Biochemist: The target is UPF0696 protein C11orf68 homolog, from the acorn worm Saccoglossus kowalevskii. Both the structures and the binding outcomes discussed here are computed predictions, not measurements. Numbering runs straight along each chain shown.
Target sequence: QTGVGWISVKSPCSDDDSYEPDVIGLQEEWELLQQSGRPINYHTISDLAKAHHVTYGKWLIHLDSGFKADHAWDAIATATAKAHLGKSTKISAYDPTIYNYRHVICVYNADFTDKQQVYDLENKIRAVGIKCQMSYKPDAYSYLGIYRRNKWGLRPTIYNSNYVLHQGSNIQALYD
Starting binder, a nanobody: EVQLVESGGGLVQAGGSLRLSCVASGISLEDNLLAWYRQPPGNERDWVATIIGEKTYYADSVKGRFTVSRDNAKNTLYLQMNSLEPEDTATYYCWDVTSQIWGQGTLVTVSS

The predicted pose of the binder on its target:
């Protein structure tokens, strides 16, 4: 059975938001911001994202395929389904035609501008035994085309998390 | 008020066994995500084991030797530790996802 794309799990509580994300409005004001001469940075993007309710973000967990990836997905999906993690999770589907395929698990929270919410989610992910490096990306960055080597010189991820046995978890903010 | 109280630690010789308990009050452990951590002397806390519903997950260093379980009627989380090694010496803490608080810990010392 071959699958391509994403397998997702949502928390039972994830659909009670009072505002719909306004991605088109975000993108339109992004164009205006770029023409305005104002700084393009994390702070100005965060203001736009909040104004348009495009505030979801996600921890990205890169795993090699196979038993370890399946184990990690099972733990994270189970925790999300029981409302113990963020709003939703998804994993890239296994594709046996790709040599050395890596799975990406995305664990979402509602507000990337809320540092405590992002840090709490990181802690919860570690509690299911995830020890690999993780990075955090706002959905708004993807909608605005902020990828590696973007023309604004921004890092596409805004946090990095490292776990080292006996040294604990260390989260580094990557924005200025 | 949520409280987690660990017990069952002590001094044991290598190869021995201990069972740790974590009694919760102010929160139900049923269908909660519960974890055991340990803090070796002079180090930060390390993840040991997690239970979610009926599923259990273990750090590689303890697989096959440690078993996590839960008694919902007693609102108690357990860690059965077998084949103990000196490297298992640590203060053991329980933790739950809902409160994200720690208990006071219980010391396990494994002598060679």
The first round combines Asn32Lys + Leu33Phe in CDR1 with Tyr57Arg in CDR2. Is that favourable or unfavourable for binding?

Structural biologist: Favourable, according to the predictions, so this triple variant becomes the baseline. Leu33 rested only on the target's His84, whereas Phe33 also reaches Ala79, Ala127 and Val128. Tyr57 lay against His71 and Ala75 and hydrogen-bonded to Asp74. Arg57 gives up that bond, but its side chain hydrogen-bonds to the backbone of His71 and Val128. Residue 32 grazes His84 either way. A larger aromatic surface at 33 and new polar contacts at 57 may both contribute, but this round can't separate them.

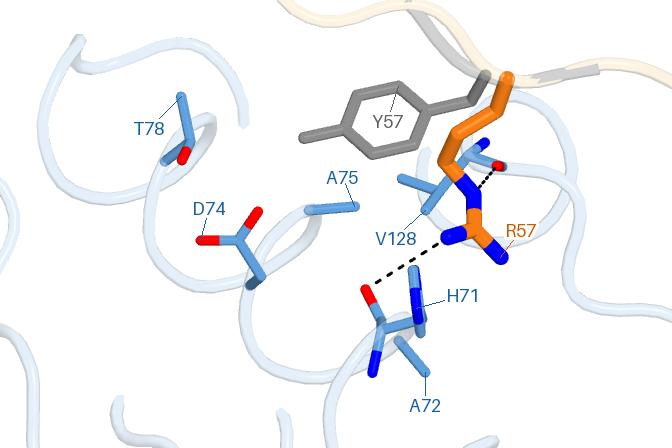
Close-up of Tyr57Arg, with the old side chain grey, the new one orange and target residues His71, Ala72, Asp74, Ala75, Thr78 and Val128 blue. The close-ups each come from a single predicted structure, whose polar contacts are dashed; the text goes by what most predictions agree on, which may be fewer bonds.

Biochemist: Next is a single swap in CDR2, Gly53Arg. Is it an upgrade?

Structural biologist: No, a large predicted downgrade, and the baseline stands. Gly53 makes only slight contact with the target's Lys82. With Arg53, the model finds no convincing placement for the binder. Arginine is bulky and positively charged, so crowding or repulsion near Lys82 is a plausible cause.

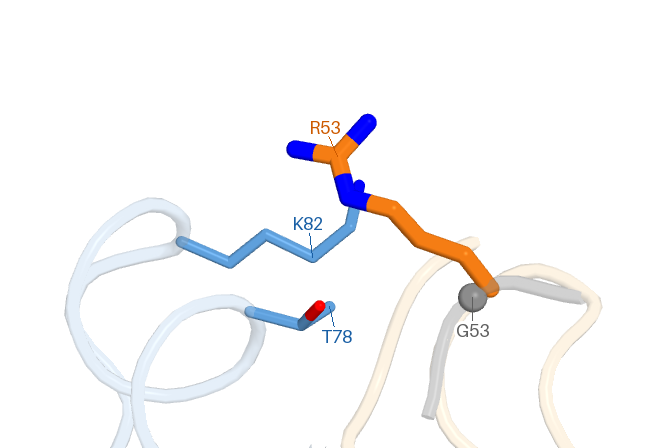
Close-up of Gly53Arg, laid onto the earlier design's pose, with target residues Thr78 and Lys82.

Biochemist: The third round changes CDR1 and CDR3 together: Asp31Tyr + Phe33Ser + Gln100Trp. Is this variant a stronger or weaker binder than the baseline?

Structural biologist: Much weaker, as predicted, so it is dropped. In the baseline, Asp31 hydrogen-bonds to His84 through its own backbone, Phe33 covers Ala79, His84, Ala127 and Val128, and Gln100 lies against Lys124. None of these contacts can be relied on in the variant, whose pose is uncertain. Small, polar Ser33 can't replace the aromatic surface of Phe33, which may be part of the problem, but the three swaps can't be told apart.

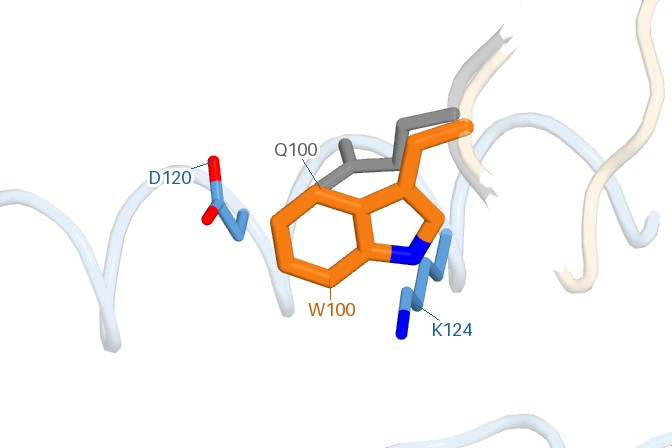
Close-up of Gln100Trp, laid onto the earlier design's pose, with target residues Asp120 and Lys124.

Biochemist: Now Phe33Tyr in CDR1 with Thr50Asp + Ile52Lys in CDR2. Does the set help or hurt binding to the target?

Structural biologist: It hurts, and the predicted loss is large. The baseline is unchanged. Thr50 uses its side chain to hydrogen-bond to the backbone of Ala127, and Ile52 sits against Ala79. Lys52 would put a charge where a greasy side chain meets an alanine, a likely penalty. Tyr33 keeps the aromatic ring, but arriving in this company it gets no verdict of its own.

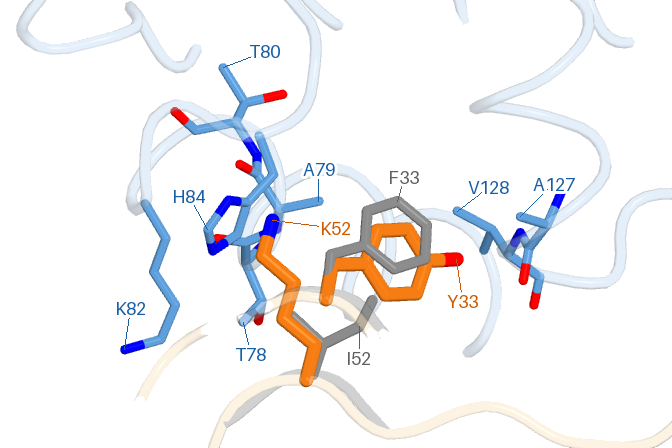
Close-up of Phe33Tyr and Ile52Lys, laid onto the earlier design's pose, with target residues Thr78, Ala79, Thr80, Lys82, His84, Ala127 and Val128.

Biochemist: Round five is Phe33Ile + Gly53Ser + Arg57Pro. Does that make this a weaker binder of the target?

Structural biologist: Yes, a far weaker one by prediction, so the baseline carries on. Arg57 is the clearest loss: it hydrogen-bonds to the backbone of His71 and Val128 and lies along His71, Ala75 and Val128. Proline has no polar side chain to do that job. Ile33 remains greasy but isn't aromatic, and Ser53 is a modest change beside Lys82. Their separate effects stay unknown.

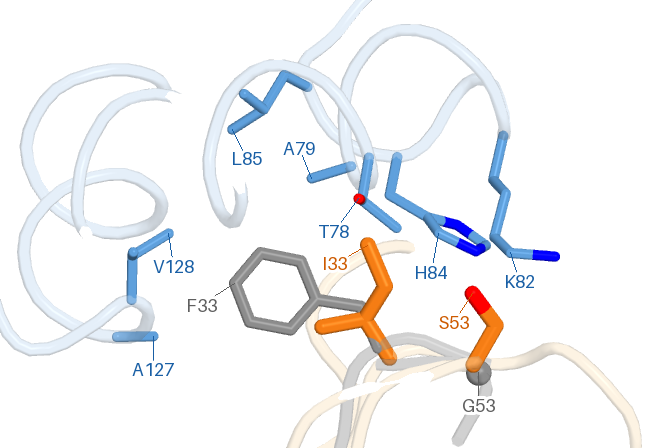
Close-up of Phe33Ile and Gly53Ser, laid onto the earlier design's pose, with target residues Thr78, Ala79, Lys82, His84, Leu85, Ala127 and Val128.

Biochemist: Then one swap in each CDR: Phe33Thr + Lys55Arg + Gln100Asp. Favourable or unfavourable?

Structural biologist: Strongly unfavourable in the predictions, and not carried forward. Lys55 forms a salt bridge with the target's Asp74, and arginine would keep the positive charge. Gln100 touches Lys124, where an aspartate's negative charge looks compatible too. That makes Phe33Thr the easiest suspect, since threonine is much smaller than phenylalanine, but the round doesn't isolate it.

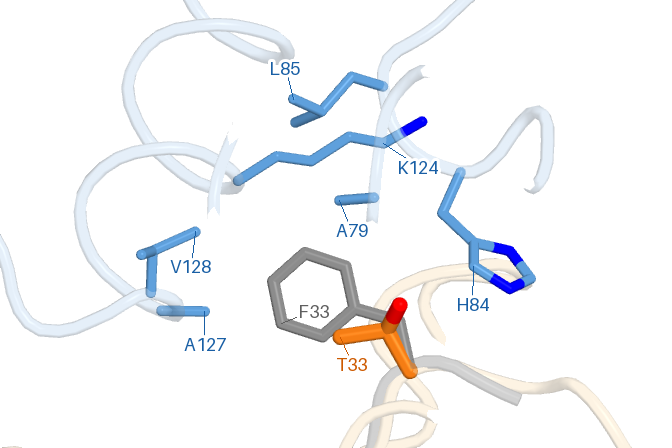
Close-up of Phe33Thr, laid onto the earlier design's pose, with target residues Ala79, His84, Leu85, Lys124, Ala127 and Val128.

Biochemist: Asp31Gln comes alone, in CDR1. Is it an upgrade on the baseline?

Structural biologist: No, a steep downgrade on the computed ranking, so Asp31 stays. Its listed contact is a hydrogen bond from its backbone to His84, which doesn't obviously depend on the side chain. What the swap does remove is a negative charge close to the target's Lys82. That may be the reason, though the contacts don't prove it.

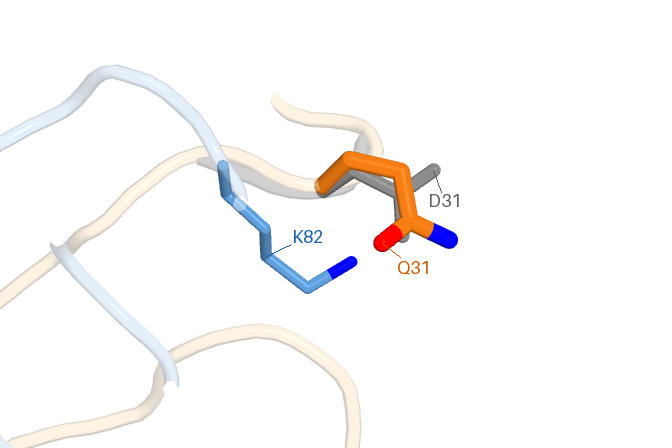
Close-up of Asp31Gln, laid onto the earlier design's pose, with target residue Lys82.

Biochemist: Another single swap: Phe33Gly. Stronger or weaker than the baseline?

Structural biologist: Far weaker, the model predicts, and the baseline keeps Phe33. This time nothing else changes, so the loss belongs to position 33. Glycine has no side chain to cover Ala79, His84, Ala127 and Val128, and losing that surface probably costs the binder its defined pose.

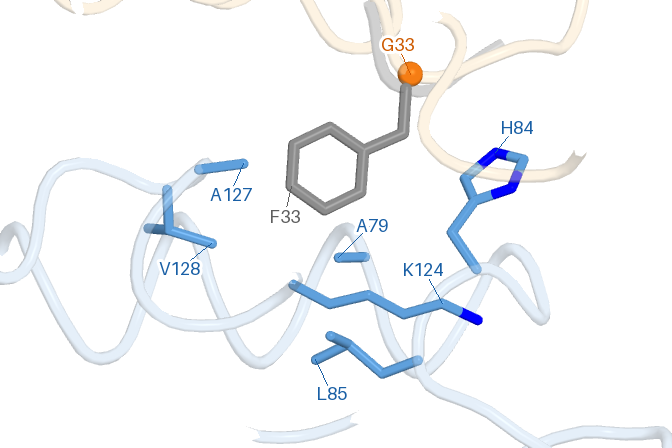
Close-up of Phe33Gly, laid onto the earlier design's pose, with target residues Ala79, His84, Leu85, Lys124, Ala127 and Val128.

Biochemist: Round nine is Lys32Ser + Phe33Asn + Arg57Lys. Does it help or hurt binding?

Structural biologist: It hurts badly, on the predictions, and is set aside. Lys32 only grazes His84, so it offers little explanation. Asn33 would place a polar group among Ala79, Ala127 and Val128, which is probably unwelcome. Lys57 keeps the positive charge of Arg57, yet the combination still loses its reliable pose. Whether lysine alone would be tolerated there is untested.

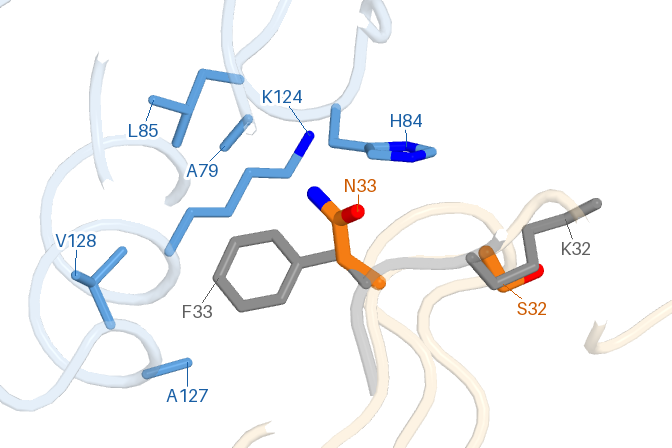
Close-up of Phe33Asn and Lys32Ser, laid onto the earlier design's pose, with target residues Ala79, His84, Leu85, Lys124, Ala127 and Val128.

Biochemist: What about Phe33Val by itself? Does it make the binder weaker?

Structural biologist: Yes, much weaker by prediction, so Phe33 remains. Valine is greasy, so it suits the alanines and Val128 in character. It is also smaller and lacks the ring, which suggests that greasiness alone isn't enough here and that size or aromaticity matters too.

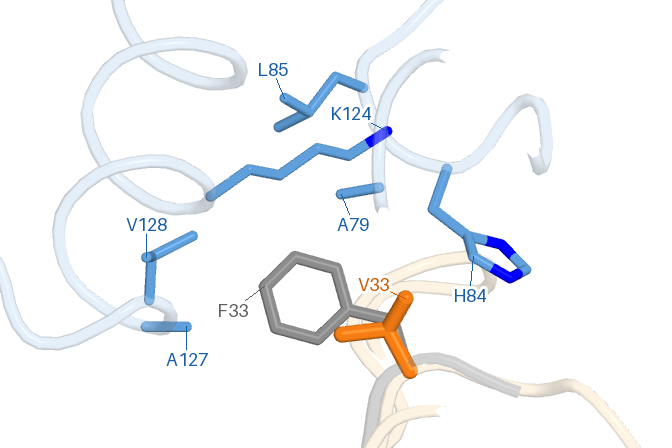
Close-up of Phe33Val, laid onto the earlier design's pose, with target residues Ala79, His84, Leu85, Lys124, Ala127 and Val128.

Biochemist: The next set looks conservative: Asp31Glu + Thr50Ser + Ile52Leu. Is it favourable or unfavourable for binding?

Structural biologist: Unfavourable, again with a large predicted drop, and the baseline holds. Glu31 keeps the negative charge, Ser50 keeps a hydroxyl that could hydrogen-bond to the backbone of Ala127, and Leu52 stays greasy against Ala79. The contacts don't explain so large a loss, and no single swap can be blamed.

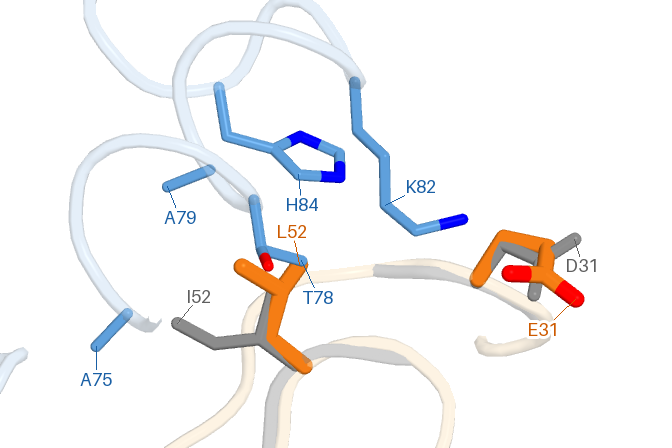
Close-up of Ile52Leu and Asp31Glu, laid onto the earlier design's pose, with target residues Ala75, Thr78, Ala79, Lys82 and His84.

Biochemist: Arg57Glu, alone, reverses a charge in CDR2. An upgrade?

Structural biologist: No, a marked downgrade in the predictions, and Arg57 is retained. With only one swap, the loss can be pinned to this position. Arg57 bonds to the backbone of His71 and Val128. Glutamate brings a negative charge instead, in a region that already holds the target's Asp74, so repulsion may contribute.

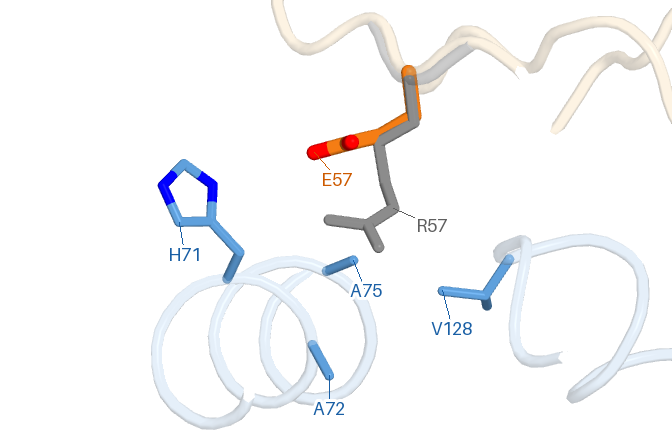
Close-up of Arg57Glu, laid onto the earlier design's pose, with target residues His71, Ala72, Ala75 and Val128.

Biochemist: Now Lys32Tyr + Arg57Leu + Val97Trp, one in each CDR. Stronger or weaker than the baseline?

Structural biologist: Weaker by a wide predicted margin, so none of the three is kept. Leu57 could still lie against Ala75 and Val128, but it can't hydrogen-bond through its side chain as Arg57 does. Val97 sits on Lys124 and Ala127, where tryptophan would be far bulkier. Either change could be harmful, and the round doesn't say which.

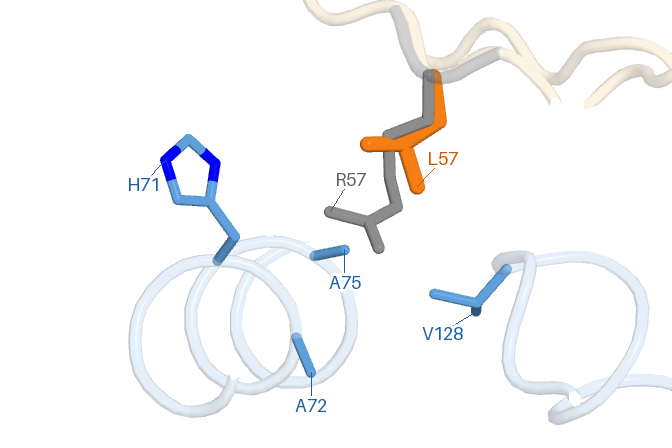
Close-up of Arg57Leu, laid onto the earlier design's pose, with target residues His71, Ala72, Ala75 and Val128.

Biochemist: Back to CDR3 with a single swap, Gln100Asn. Does it help or hurt?

Structural biologist: It helps, the predictions say, and the variant with Asn100 becomes the new baseline. Yet Gln100 touched Lys124, while the shorter Asn100 has no steady contact with the target. Elsewhere, Ile52 now reaches Thr78 and Arg57 reaches Ala72. Those small gains may reflect a slightly better fit overall, but the contacts don't show how residue 100 would cause it.

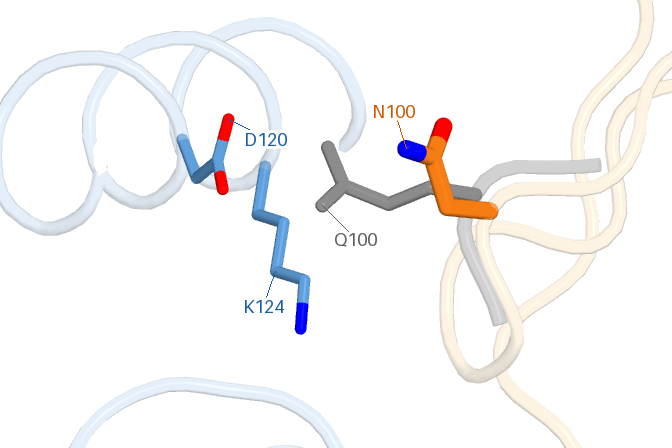
Close-up of Gln100Asn, with target residues Asp120 and Lys124.

Biochemist: On that new baseline, take Thr98Leu in CDR3. Does it make the binder weaker?

Structural biologist: Yes, a great deal weaker as modelled, and the baseline keeps Thr98. That threonine hydrogen-bonds to the target's His84 and rests against it. Leucine is greasy and can't form a side-chain hydrogen bond, which is a likely reason for the loss.

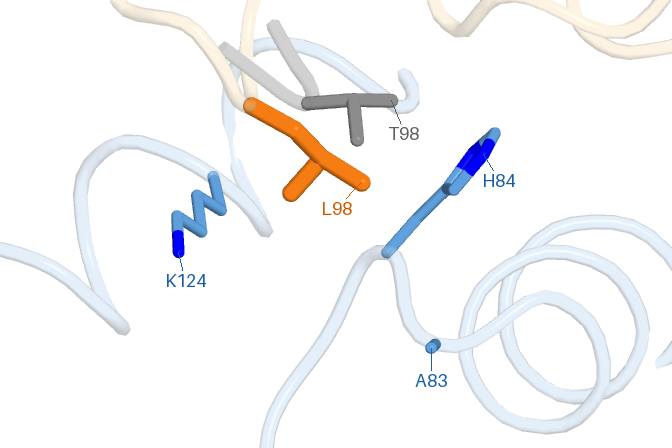
Close-up of Thr98Leu, with target residues Ala83, His84 and Lys124.

Biochemist: And Thr98His, which is polar? Favourable or unfavourable?

Structural biologist: Unfavourable too, with another large predicted loss, so Thr98 stays. Histidine can hydrogen-bond, so polarity alone doesn't seem to satisfy this spot. It is much larger than threonine, and crowding against His84 is a reasonable guess.

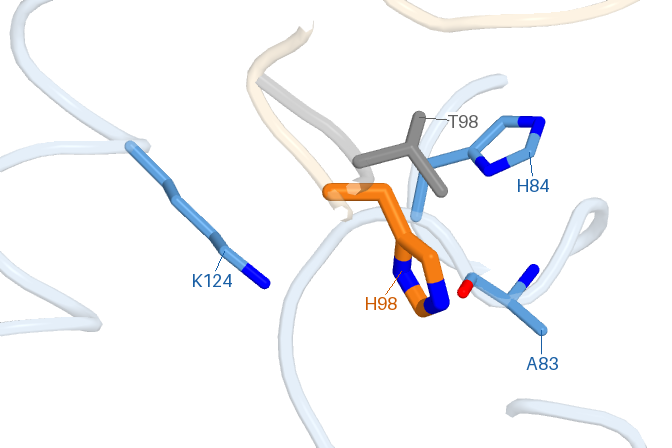
Close-up of Thr98His, laid onto the earlier design's pose, with target residues Ala83, His84 and Lys124.

Biochemist: Then Lys32Asn, which restores the starting residue, with Thr50Gly + Thr56His in CDR2. Is this one an upgrade?

Structural biologist: No, a severe downgrade by prediction, and the baseline is unchanged. Gly50 has no side chain to make Thr50's hydrogen bond to the backbone of Ala127, which is the most visible loss. Lys32 and Thr56 only skim His84 and His71, so their contacts say little. The three effects remain entangled.

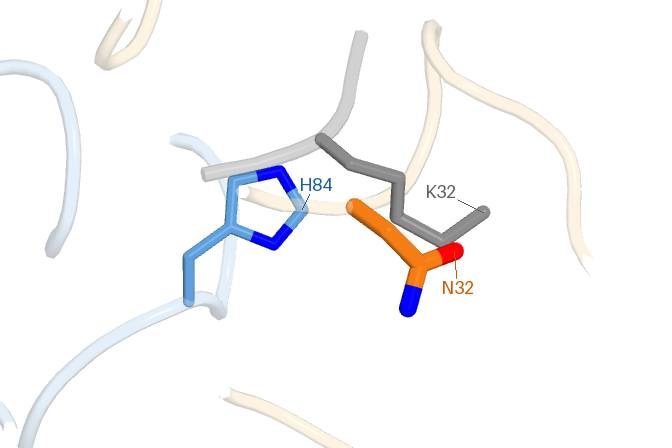
Close-up of Lys32Asn, laid onto the earlier design's pose, with target residue His84.

Biochemist: So which design comes out best overall?

Structural biologist: The one carrying Asn32Lys + Leu33Phe + Tyr57Arg + Gln100Asn. It is predicted to bind far better than the starting design, with a confidently modelled interface.
Best design: EVQLVESGGGLVQAGGSLRLSCVASGISLEDKFLAWYRQPPGNERDWVATIIGEKTRYADSVKGRFTVSRDNAKNTLYLQMNSLEPEDTATYYCWDVTSNIWGQGTLVTVSS

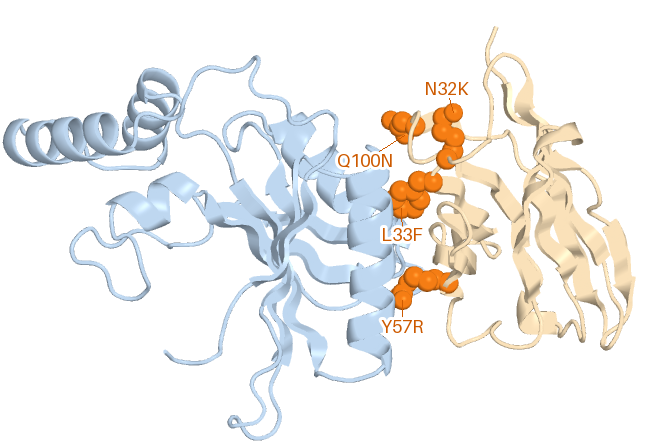
The whole final complex, with the target pale blue, the binder pale orange and the side chains that differ from the start shown as orange spheres.

Biochemist: What does this target want from a binder, then?

Structural biologist: The predictions favour a large aromatic side chain at 33, set among the target's Ala79, His84, Lys124, Ala127 and Val128. Glycine and valine each fail there alone. Serine, threonine, asparagine, isoleucine and tyrosine fail only in combinations, so the case against them is weaker.

At 57, they favour arginine, which bonds to His71 and the backbone of Val128. Glutamate fails alone; proline, lysine and leucine fail in company. At 98, keep threonine, small and polar beside His84, since both leucine and histidine fail alone. At 31, keep aspartate, which in the final model forms a salt bridge with Lys82. Glutamine fails alone, and even glutamate appears in a losing set.

Avoid arginine at 53, near Lys82. Asparagine is preferred to glutamine at 100, for reasons the contacts leave open.

Other advice is more tentative. Thr50, with its bond to the backbone of Ala127, greasy Ile52 on Ala75, Thr78 and Ala79, and Lys55, paired with Asp74, all look worth keeping, but they were changed only alongside other residues. The same goes for Val97. The framework contacts, from Glu44 and Asp46 to His166 and from Trp47 to Ala127, were never varied, so they are best left alone until tested.